# Editing a nanobody against Selenoprotein M

The target is Selenoprotein M from Neoptera, the group that includes most winged insects, and the binder is a nanobody.

Target sequence: MAFKNVIFITLLCTYVAAFTNEDIVSARIESCRGCSLNRLPEVKKFIVEDVPAYDRVEVKYISGAPPELILLGTADNELERLPLSQLNREQCNELLQSKGFPKKNKKSEF

Starting nanobody: DVQLVESGGGLVQPGGSLRLSCAASESISNIFKVAWYRQGPGEQRELVAVIFSDGYIKYADSVKGRFTISRDNAKNMVYLLMSNLRPEDTAVYYCNRSPDGPWGQGTQVTVSS

Predicted complex (target, then binder):
């Protein structure tokens, strides 16, 4: 039973994966500024300390919003919305990078 | 809030060129992105070109190779150089930071013989 569900999920992922990172132009992090974000210190560190190291990623603070990663196309259209609340800091960075946003180091680059 | 004001529109013959200007009320080096949109008669507003603060640029397929978006941080200006204009480029052109608004008055571009 699990094999069939995995195969079915894999086929759906393959079909959806023709929907590629090439369509993603920018990203937005939505979150509240304080309250519930303060209860997620790993996600807060990601938003405050890591997100500035990414090009074409911005933060939008929305009262009451859970932390979410929104992937955007050329016309600022929402392609995907991914929750961050269950992720640690490393997982948040890995997720964003898997979507085509390399983390830039402070060191000089050409 | 940031104000963006469009100018430079006009009447031009097919094959002609125009440069549109987008003047910002604050430093554009602090603005995440600026985009040009256009809306023809009876049509929905559509993206034309976008430039991000890191210099990344994207164009709509319909204008790629003919239009060039650029910015001048010292003058707080974003430009759209339109070349080889066609009648279907006739529209009101807007510059904005977001497709959700608010929108300025725009600048009319009319391409006609």
């Amino acid at each position: 039973m699990a094999f069939k569900n995995v195969i079915f999920i894999t086929l759906l992922c393959t079909y959806v994966a023709a929907f590629t990172n090439e369509d993603i132009v920018s990203a937005r992090i939505e979150s509240c500024r304080g309250c519930s974000l303060n209860r997620l210190p790993e996600v807060k560190k990601f938003i405050v300390e890591d997100v500035p190291a990414y090009d074409r990623v911005e933060v939008k603070y929305i009262s009451g919003a859970p932390p979410e990663l929104i992937l955007l196309g050329t016309a600022d259209n929402e392609l995907e919305r991914l929750p961050l609340s269950q992720l640690n800091r490393e997982q948040c960075n890995e997720l964003l990078q898997s979507k085509g946003f390399p983390k830039k180091n402070k060191k000089s680059e050409f | 809030d940031v104000q963006l004001v469009e100018s430079g529109g006009g009447l031009v013959q097919p094959g002609g060129s125009l440069r549109l200007s987008c003047a910002a009320s604050e430093s554009i080096s602090n603005i995440f992105k600026v985009a040009w949109y256009r809306q023809g008669p009876g049509e929905q507003r559509e993206l034309v070109a976008v430039i991000f603060s890191d210099g990344y640029i994207k164009y709509a397929d319909s204008v790629k190779g003919r239009f060039t978006i650029s910015r001048d941080n010292a003058k707080n200006m974003v430009y759209l150089l339109m070349s080889n204009l066609r009648p279907e480029d006739t529209a009101v052109y807007y510059c904005n930071r977001s497709p959700d608004g608010p929108w300025g008055q725009g600048t009319q571009v009319t391409v006609s013989s």

Residues are numbered sequentially along each chain, without an antibody scheme. All structures and binding effects here are computed, and none is measured.

The site combines the target's strand residues Val25, Ser26, Val57 and Glu58 with loops bearing Asp55, Arg56, Thr74, Ala75 and Asp76. The nanobody meets it with its three binding loops, CDR1 to CDR3, and framework Leu47. Each trial modifies the current lead, initially the starting nanobody, and is compared with it.

## Trial 1: G101A

Binder Gly101, in CDR3, has no steady target contact. What does adding a methyl group do?

Prediction: The variant ranks better and becomes the current lead. Ala101 makes no steady contact either, so the benefit may be indirect, perhaps from a less flexible loop.

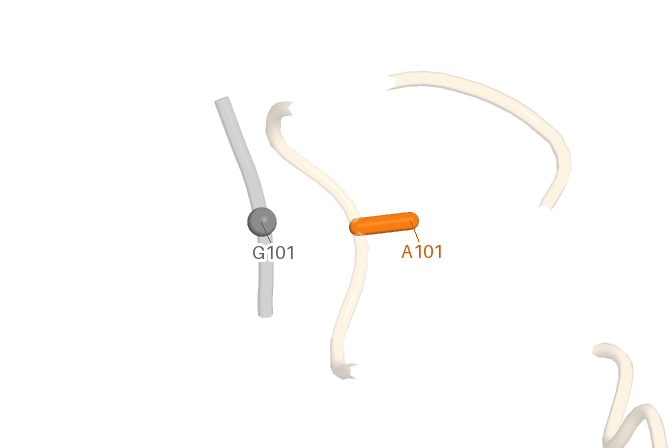
G101A, with no target residue near enough to draw; close-ups show old side chains in gray, new ones in orange and target residues in blue. These views use one predicted model apiece and draw its polar contacts as dashes; a bond that most other predictions lack is treated as absent in the text.

## Trial 2: S29F

Binder Ser29, in CDR1, also lacks a steady partner. How does phenylalanine fare here?

Prediction: The modelled interface deteriorates, and the edit is dropped. Phe29 finds no lasting partner, so contacts do not explain the loss.

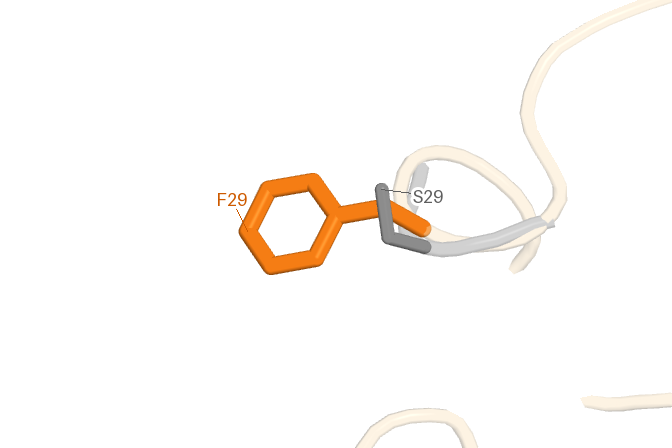
S29F, with no target residue close enough to show.

## Trial 3: P99Y

Binder Pro99, in CDR3, rests against target Asp76. What happens when tyrosine takes its place?

Prediction: The variant ranks far worse, and proline stays. No reliable pose emerges, suggesting that this binding arrangement cannot accommodate the larger ring or looser backbone.

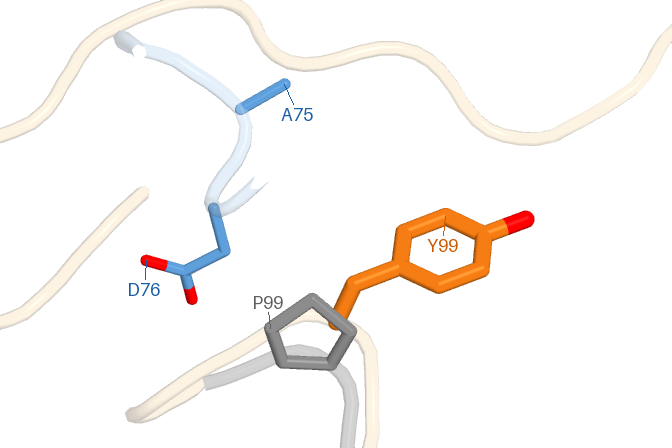
P99Y beside target Ala75 and Asp76.

## Trial 4: D54F

Binder Asp54, in CDR2, forms a salt bridge with target Arg56 but also touches the like-charged target Asp55. What follows from exchanging its charge for a ring?

Prediction: The edit is predicted to impair binding severely and is discarded. The binder's placement becomes uncertain, possibly because nothing compensates for the lost salt bridge.

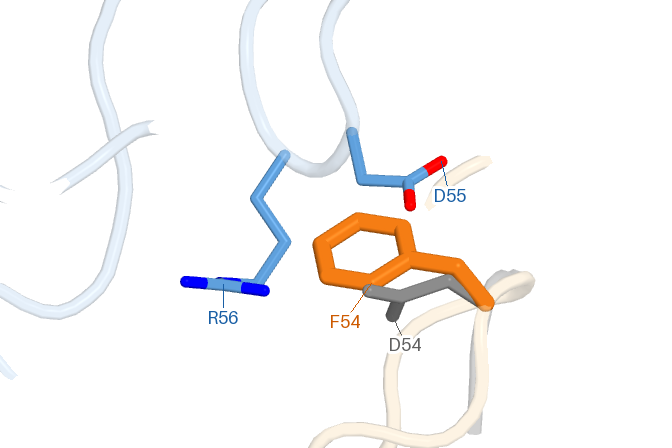
D54F in an overlay with target Asp55 and Arg56.

## Trial 5: S29F, D54F and Y56D

The binder's contact-free Ser29 and salt-bridging Asp54 change together with its CDR2 Tyr56, which lies against target Val25 and Arg56. How does this combination compare?

Prediction: It is expected to be a much weaker binder and is not kept. With no trustworthy pose, the damage is hard to apportion, though S29F and D54F each rank worse alone.

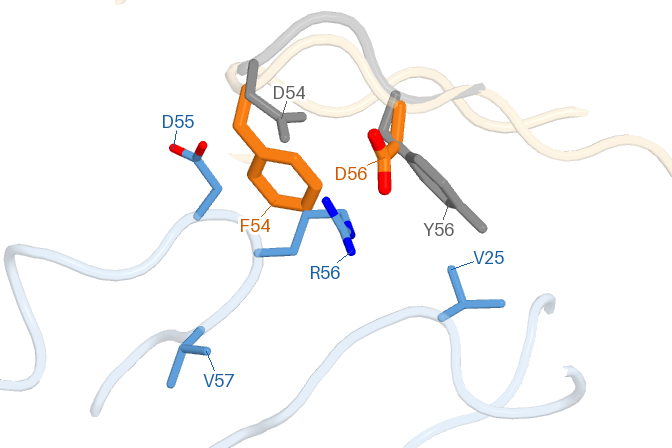
D54F and Y56D overlaid near target Val25, Asp55, Arg56 and Val57.

## Trial 6: S53R, D54F and Y56D

Binder Ser53 has no steady contact, while its CDR2 neighbours Asp54 and Tyr56 meet target Arg56, along with target Asp55 and Val25 respectively. What does changing all three do?

Prediction: The modelled interface improves, and this becomes the current lead. The pose shifts, with binder Arg53, Phe54, Gly55 and Asp56 all making backbone hydrogen bonds with target Asp55. Binder Phe54 touches target Asp55 and Glu109, while binder Asp56 forms salt bridges with target Arg56 and Lys104, despite the like charge of target Asp55 nearby.

Elsewhere, binder Phe32 gains target Ser26, binder Phe52 gains target Asp55, and binder Leu47 leaves target Ala75. The loop seems to cradle the target's aspartate while offering an acid to its basic neighbours. No edit is isolated here, so the credit belongs to the set.

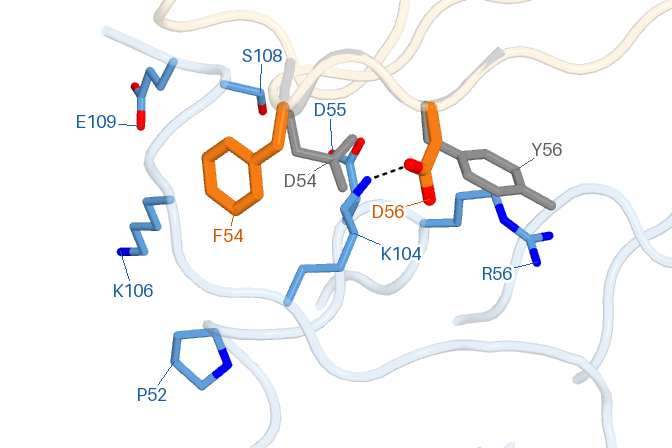
Y56D and D54F in an overlay with target Asp55, Arg56, Lys104 and Glu109.

## Trial 7: D100N

Binder Asp100, in CDR3, holds no steady contact. Does neutralising it matter?

Prediction: The ranking is essentially unchanged, so aspartate stays. Asn100 likewise has no partner. Binder Ser98 gains a hydrogen bond to target Asp76, while binder Asp56 loses its salt bridge to target Arg56.

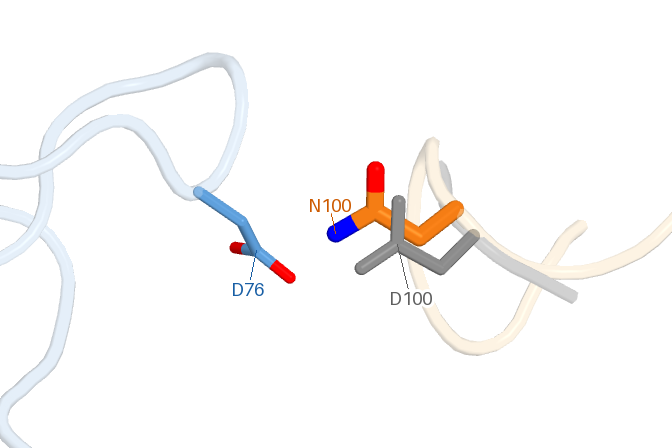
D100N near target Asp76.

## Trial 8: R53F

Binder Arg53 shares a backbone hydrogen bond with target Asp55. How does an aromatic side chain compare?

Prediction: The variant is predicted to bind far more weakly and is dropped. It has no dependable pose. The side chain thus appears to matter too, perhaps because a flexible positive group suits the surroundings of target Asp55.

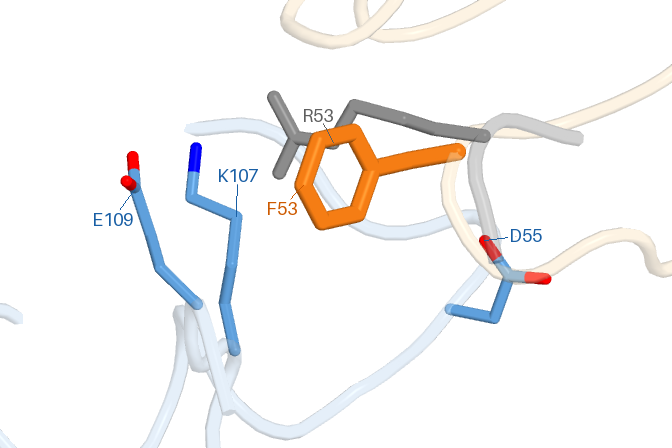
R53F with target Asp55, Lys107 and Glu109.

## Trial 9: P99Y

In the current lead, binder Pro99 touches target Ala75 and Asp76. What does tyrosine do in this setting?

Prediction: The edit is predicted to improve binding and joins the current lead. Tyr99 keeps those contacts and adds a backbone hydrogen bond with target Asp76, although binder Asp56 loses its salt bridge to target Arg56. Proline has no backbone NH to donate, which may explain the gain. The contrast with trial 3 suggests that the benefit depends on the reshaped CDR2 and shifted pose.

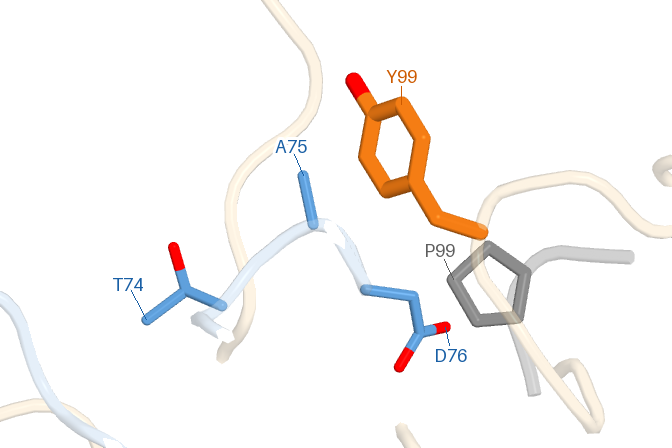
P99Y alongside target Thr74, Ala75 and Asp76.

## Trial 10: R53N, D56R and Y99P

Binder Arg53 and Asp56 hydrogen-bond with target Asp55, and the latter also pairs with target Lys104. Binder Tyr99 meets target Ala75 and Asp76. What results from replacing them together?

Prediction: The design ranks far worse, lacks a credible pose and is set aside. Arginine at binder position 56 may repel target Arg56 and Lys104, but the three effects cannot be separated.

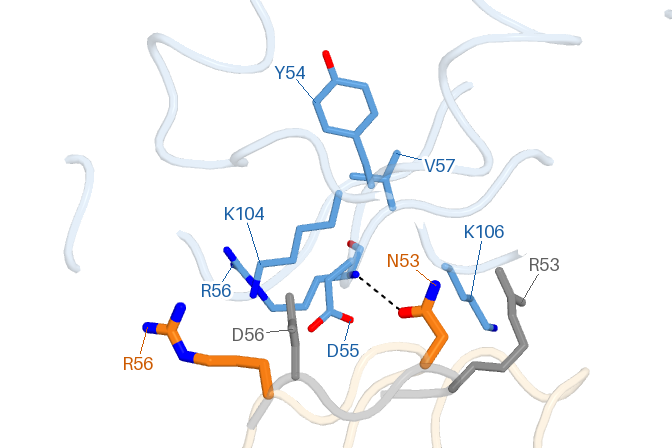
D56R and R53N near target Asp55, Arg56, Lys104 and Lys106.

## Trial 11: K33A

Binder Lys33, in CDR1, forms a salt bridge with target Asp76. What is the effect of trimming it to alanine?

Prediction: The modelled interface deteriorates sharply, so lysine remains. Ala33 has no steady contact, and binder Lys58 slips off target Val25. Binder Asp56 regains its bridge to target Arg56, but this apparently cannot replace the charge pair at target Asp76.

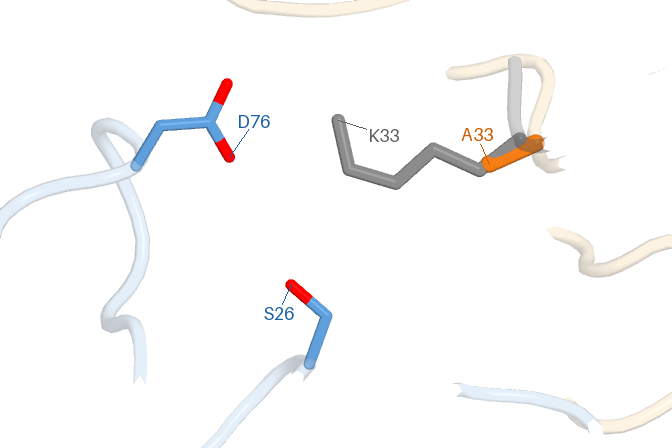
K33A with target Ser26 and Asp76.

## Trial 12: F52L

Binder Phe52, in CDR2, nestles against target Val25, Ser26, Asp55 and Arg56. How does leucine, another hydrophobic residue, compare?

Prediction: A much weaker binder is expected, and the edit is rejected. The model settles on no convincing pose, perhaps because a smaller, branched side chain cannot cover the same surface.

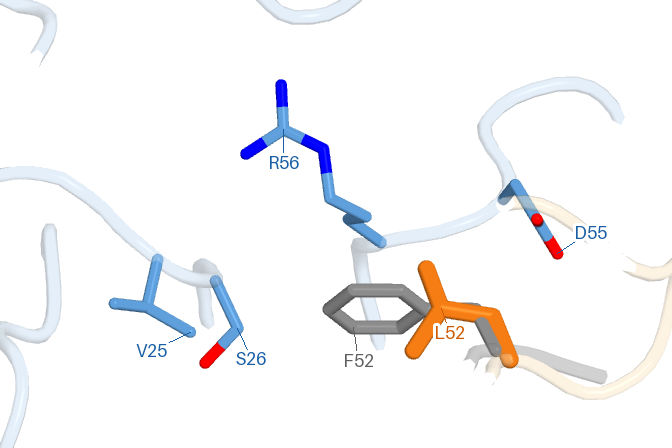
F52L among target Val25, Ser26, Asp55 and Arg56.

## Trial 13: K58V

Binder Lys58, in CDR2, touches target Val25 and the like-charged target Arg56. What does a short, neutral side chain change?

Prediction: The variant ranks about level, and lysine is retained. Val58 still touches target Arg56 but no longer reaches target Val25. Reduced repulsion may offset the lost packing.

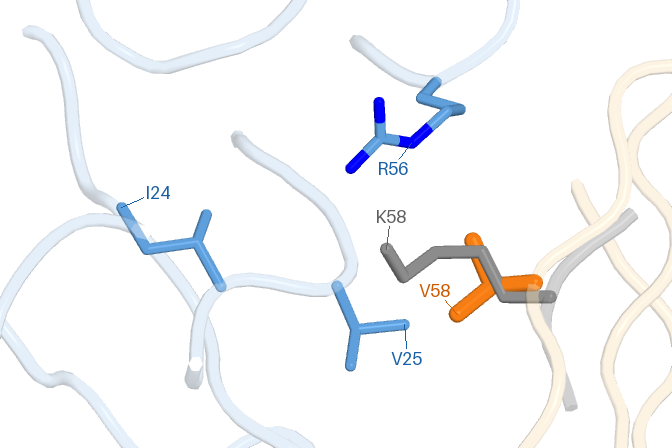
K58V beside target Ile24, Val25 and Arg56.

## Trial 14: F52I, F54M and Y99I

Binder Phe52 covers the patch around target Val25, binder Phe54 meets target Asp55, and binder Tyr99 meets target Ala75 and Asp76. How do non-aromatic replacements fare?

Prediction: Together they are predicted to impair binding greatly, and none is kept. The pose is unresolved. Trial 12 makes the loss of binder Phe52 a plausible cause, though it is not isolated here.

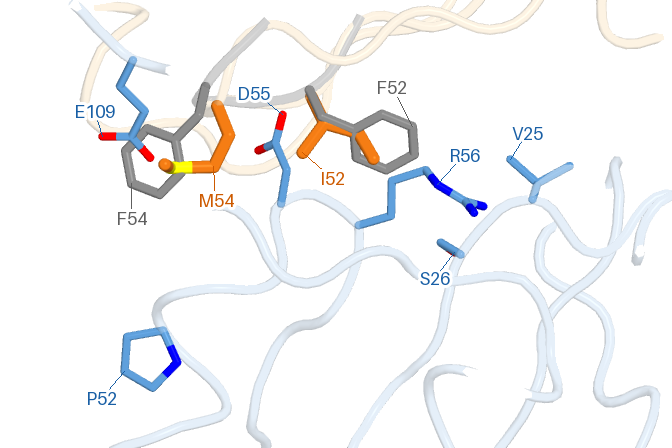
F52I and F54M overlaid near target Val25, Ser26, Asp55 and Arg56.

## Trial 15: S98R

Binder Ser98, in CDR3, only grazes target Asp76. What does a positive charge do here?

Prediction: The ranking hardly moves, and serine stays. Arg98 also just brushes that aspartate, forming no salt bridge. Binder framework Tyr37 gains a hydrogen bond to the backbone of target Thr74, without evident benefit.

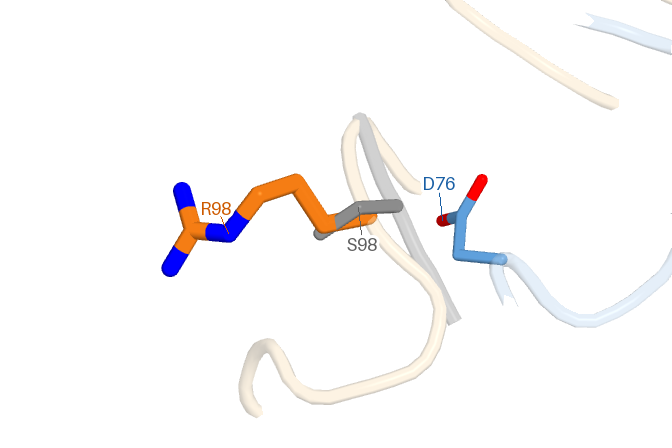
S98R near target Asp76.

## Trial 16: S98N

The same binder serine, at the fringe of target Asp76, becomes asparagine. Does an amide make a difference?

Prediction: Binding is predicted to stay much the same, so the current lead stands. Asn98 makes only glancing contact, and the bond between binder Tyr37 and target Thr74 appears again. The position seems peripheral.

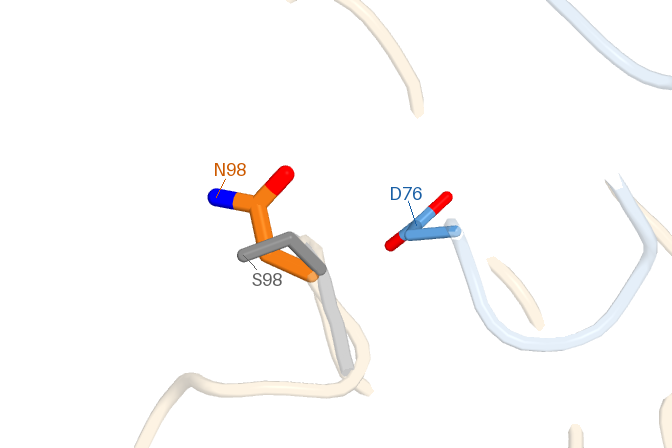
S98N near target Asp76.

## Trial 17: Y99V

Binder Tyr99 lies against target Ala75 and Asp76, with a backbone hydrogen bond to the latter. What happens with the smaller valine?

Prediction: The two designs rank about equally, and tyrosine is kept. Val99 preserves the packing and the hydrogen bond, suggesting that the backbone matters more than the ring in this pose.

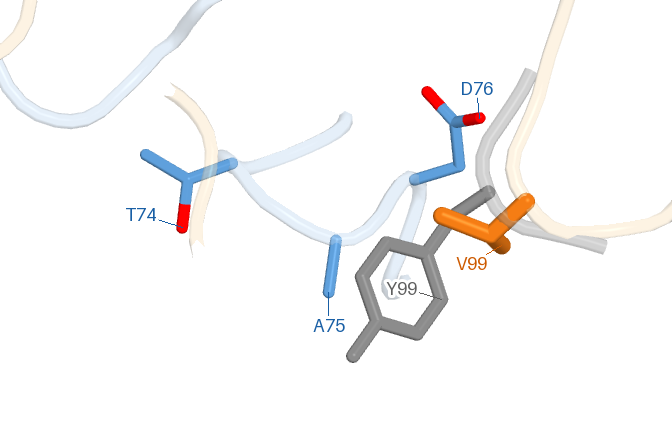
Y99V with target Thr74, Ala75 and Asp76.

## Trial 18: I28V

Binder Ile28, in CDR1, has no steady target contact. Does removing one carbon matter?

Prediction: The modelled interface is about as good as before, and isoleucine remains. Val28 is equally unengaged, consistent with a position outside the interface.

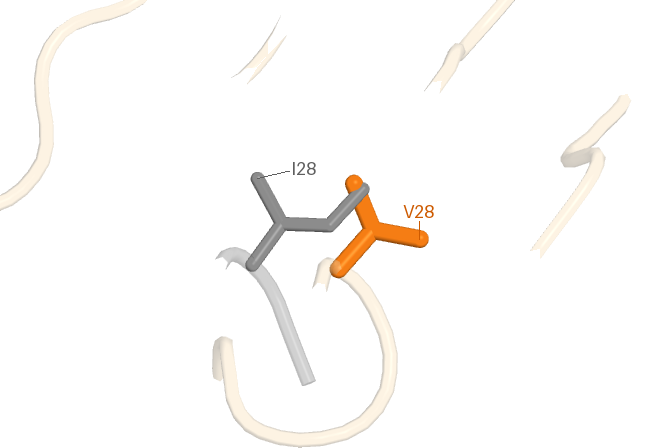
I28V, with no target residue near enough to appear.

## Trial 19: F52M

Binder Phe52 spans target Val25, Ser26, Asp55 and Arg56. How does flexible methionine compare?

Prediction: The variant is predicted to bind more weakly and is not adopted. Met52 holds on to target Asp55 and Arg56 but loses target Val25 and Ser26, while binder Lys58 gains a hydrogen bond to the backbone of target Glu22. Methionine may adapt better than leucine, yet it seems to lack the ring's breadth.

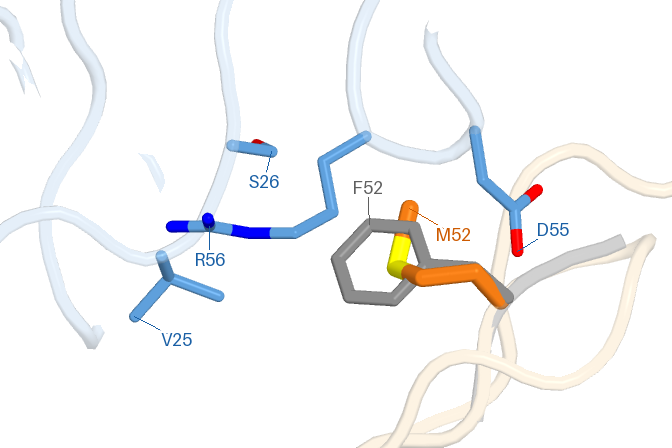
F52M among target Val25, Ser26, Asp55 and Arg56.

## The final design

The best design comes from trial 9 and carries S53R, D54F, Y56D, P99Y and G101A. It ranks far better than the starting nanobody, and its interface is modelled with confidence.

Final sequence: DVQLVESGGGLVQPGGSLRLSCAASESISNIFKVAWYRQGPGEQRELVAVIFRFGDIKYADSVKGRFTISRDNAKNMVYLLMSNLRPEDTAVYYCNRSYDAPWGQGTQVTVSS

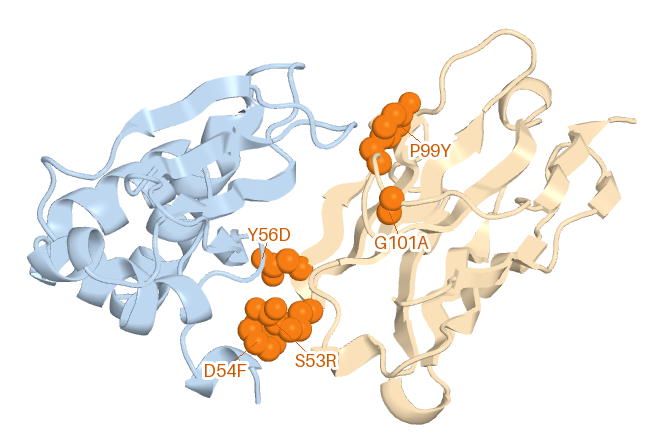
The whole final complex, with the target in pale blue, the binder in pale orange and side chains that differ from the start as orange spheres.

## What this target wants

The predictions favor a broad aromatic ring at binder position 52, covering target Val25, Ser26, Asp55 and Arg56, and a positive lysine at position 33, paired with target Asp76. Binder Phe32 and Leu47 also line the interface, though neither is varied.

Around target Asp55, they favor binder Arg53, Phe54 and Asp56 as a set, forming backbone hydrogen bonds together with binder Gly55 and presenting an acid to target Lys104. In that pose, tyrosine or valine at binder position 99 offers a backbone hydrogen bond that proline does not. Alanine is preferred to glycine at binder position 101, while positions 28, 58, 98 and 100 tolerate the substitutions tried.

The predictions argue against trimming binder Lys33, replacing binder Phe52 with leucine or methionine, and putting phenylalanine at binder position 29 or 53. They also caution against transferring edits out of context, since D54F and P99Y each rank far worse when made alone in the original pose.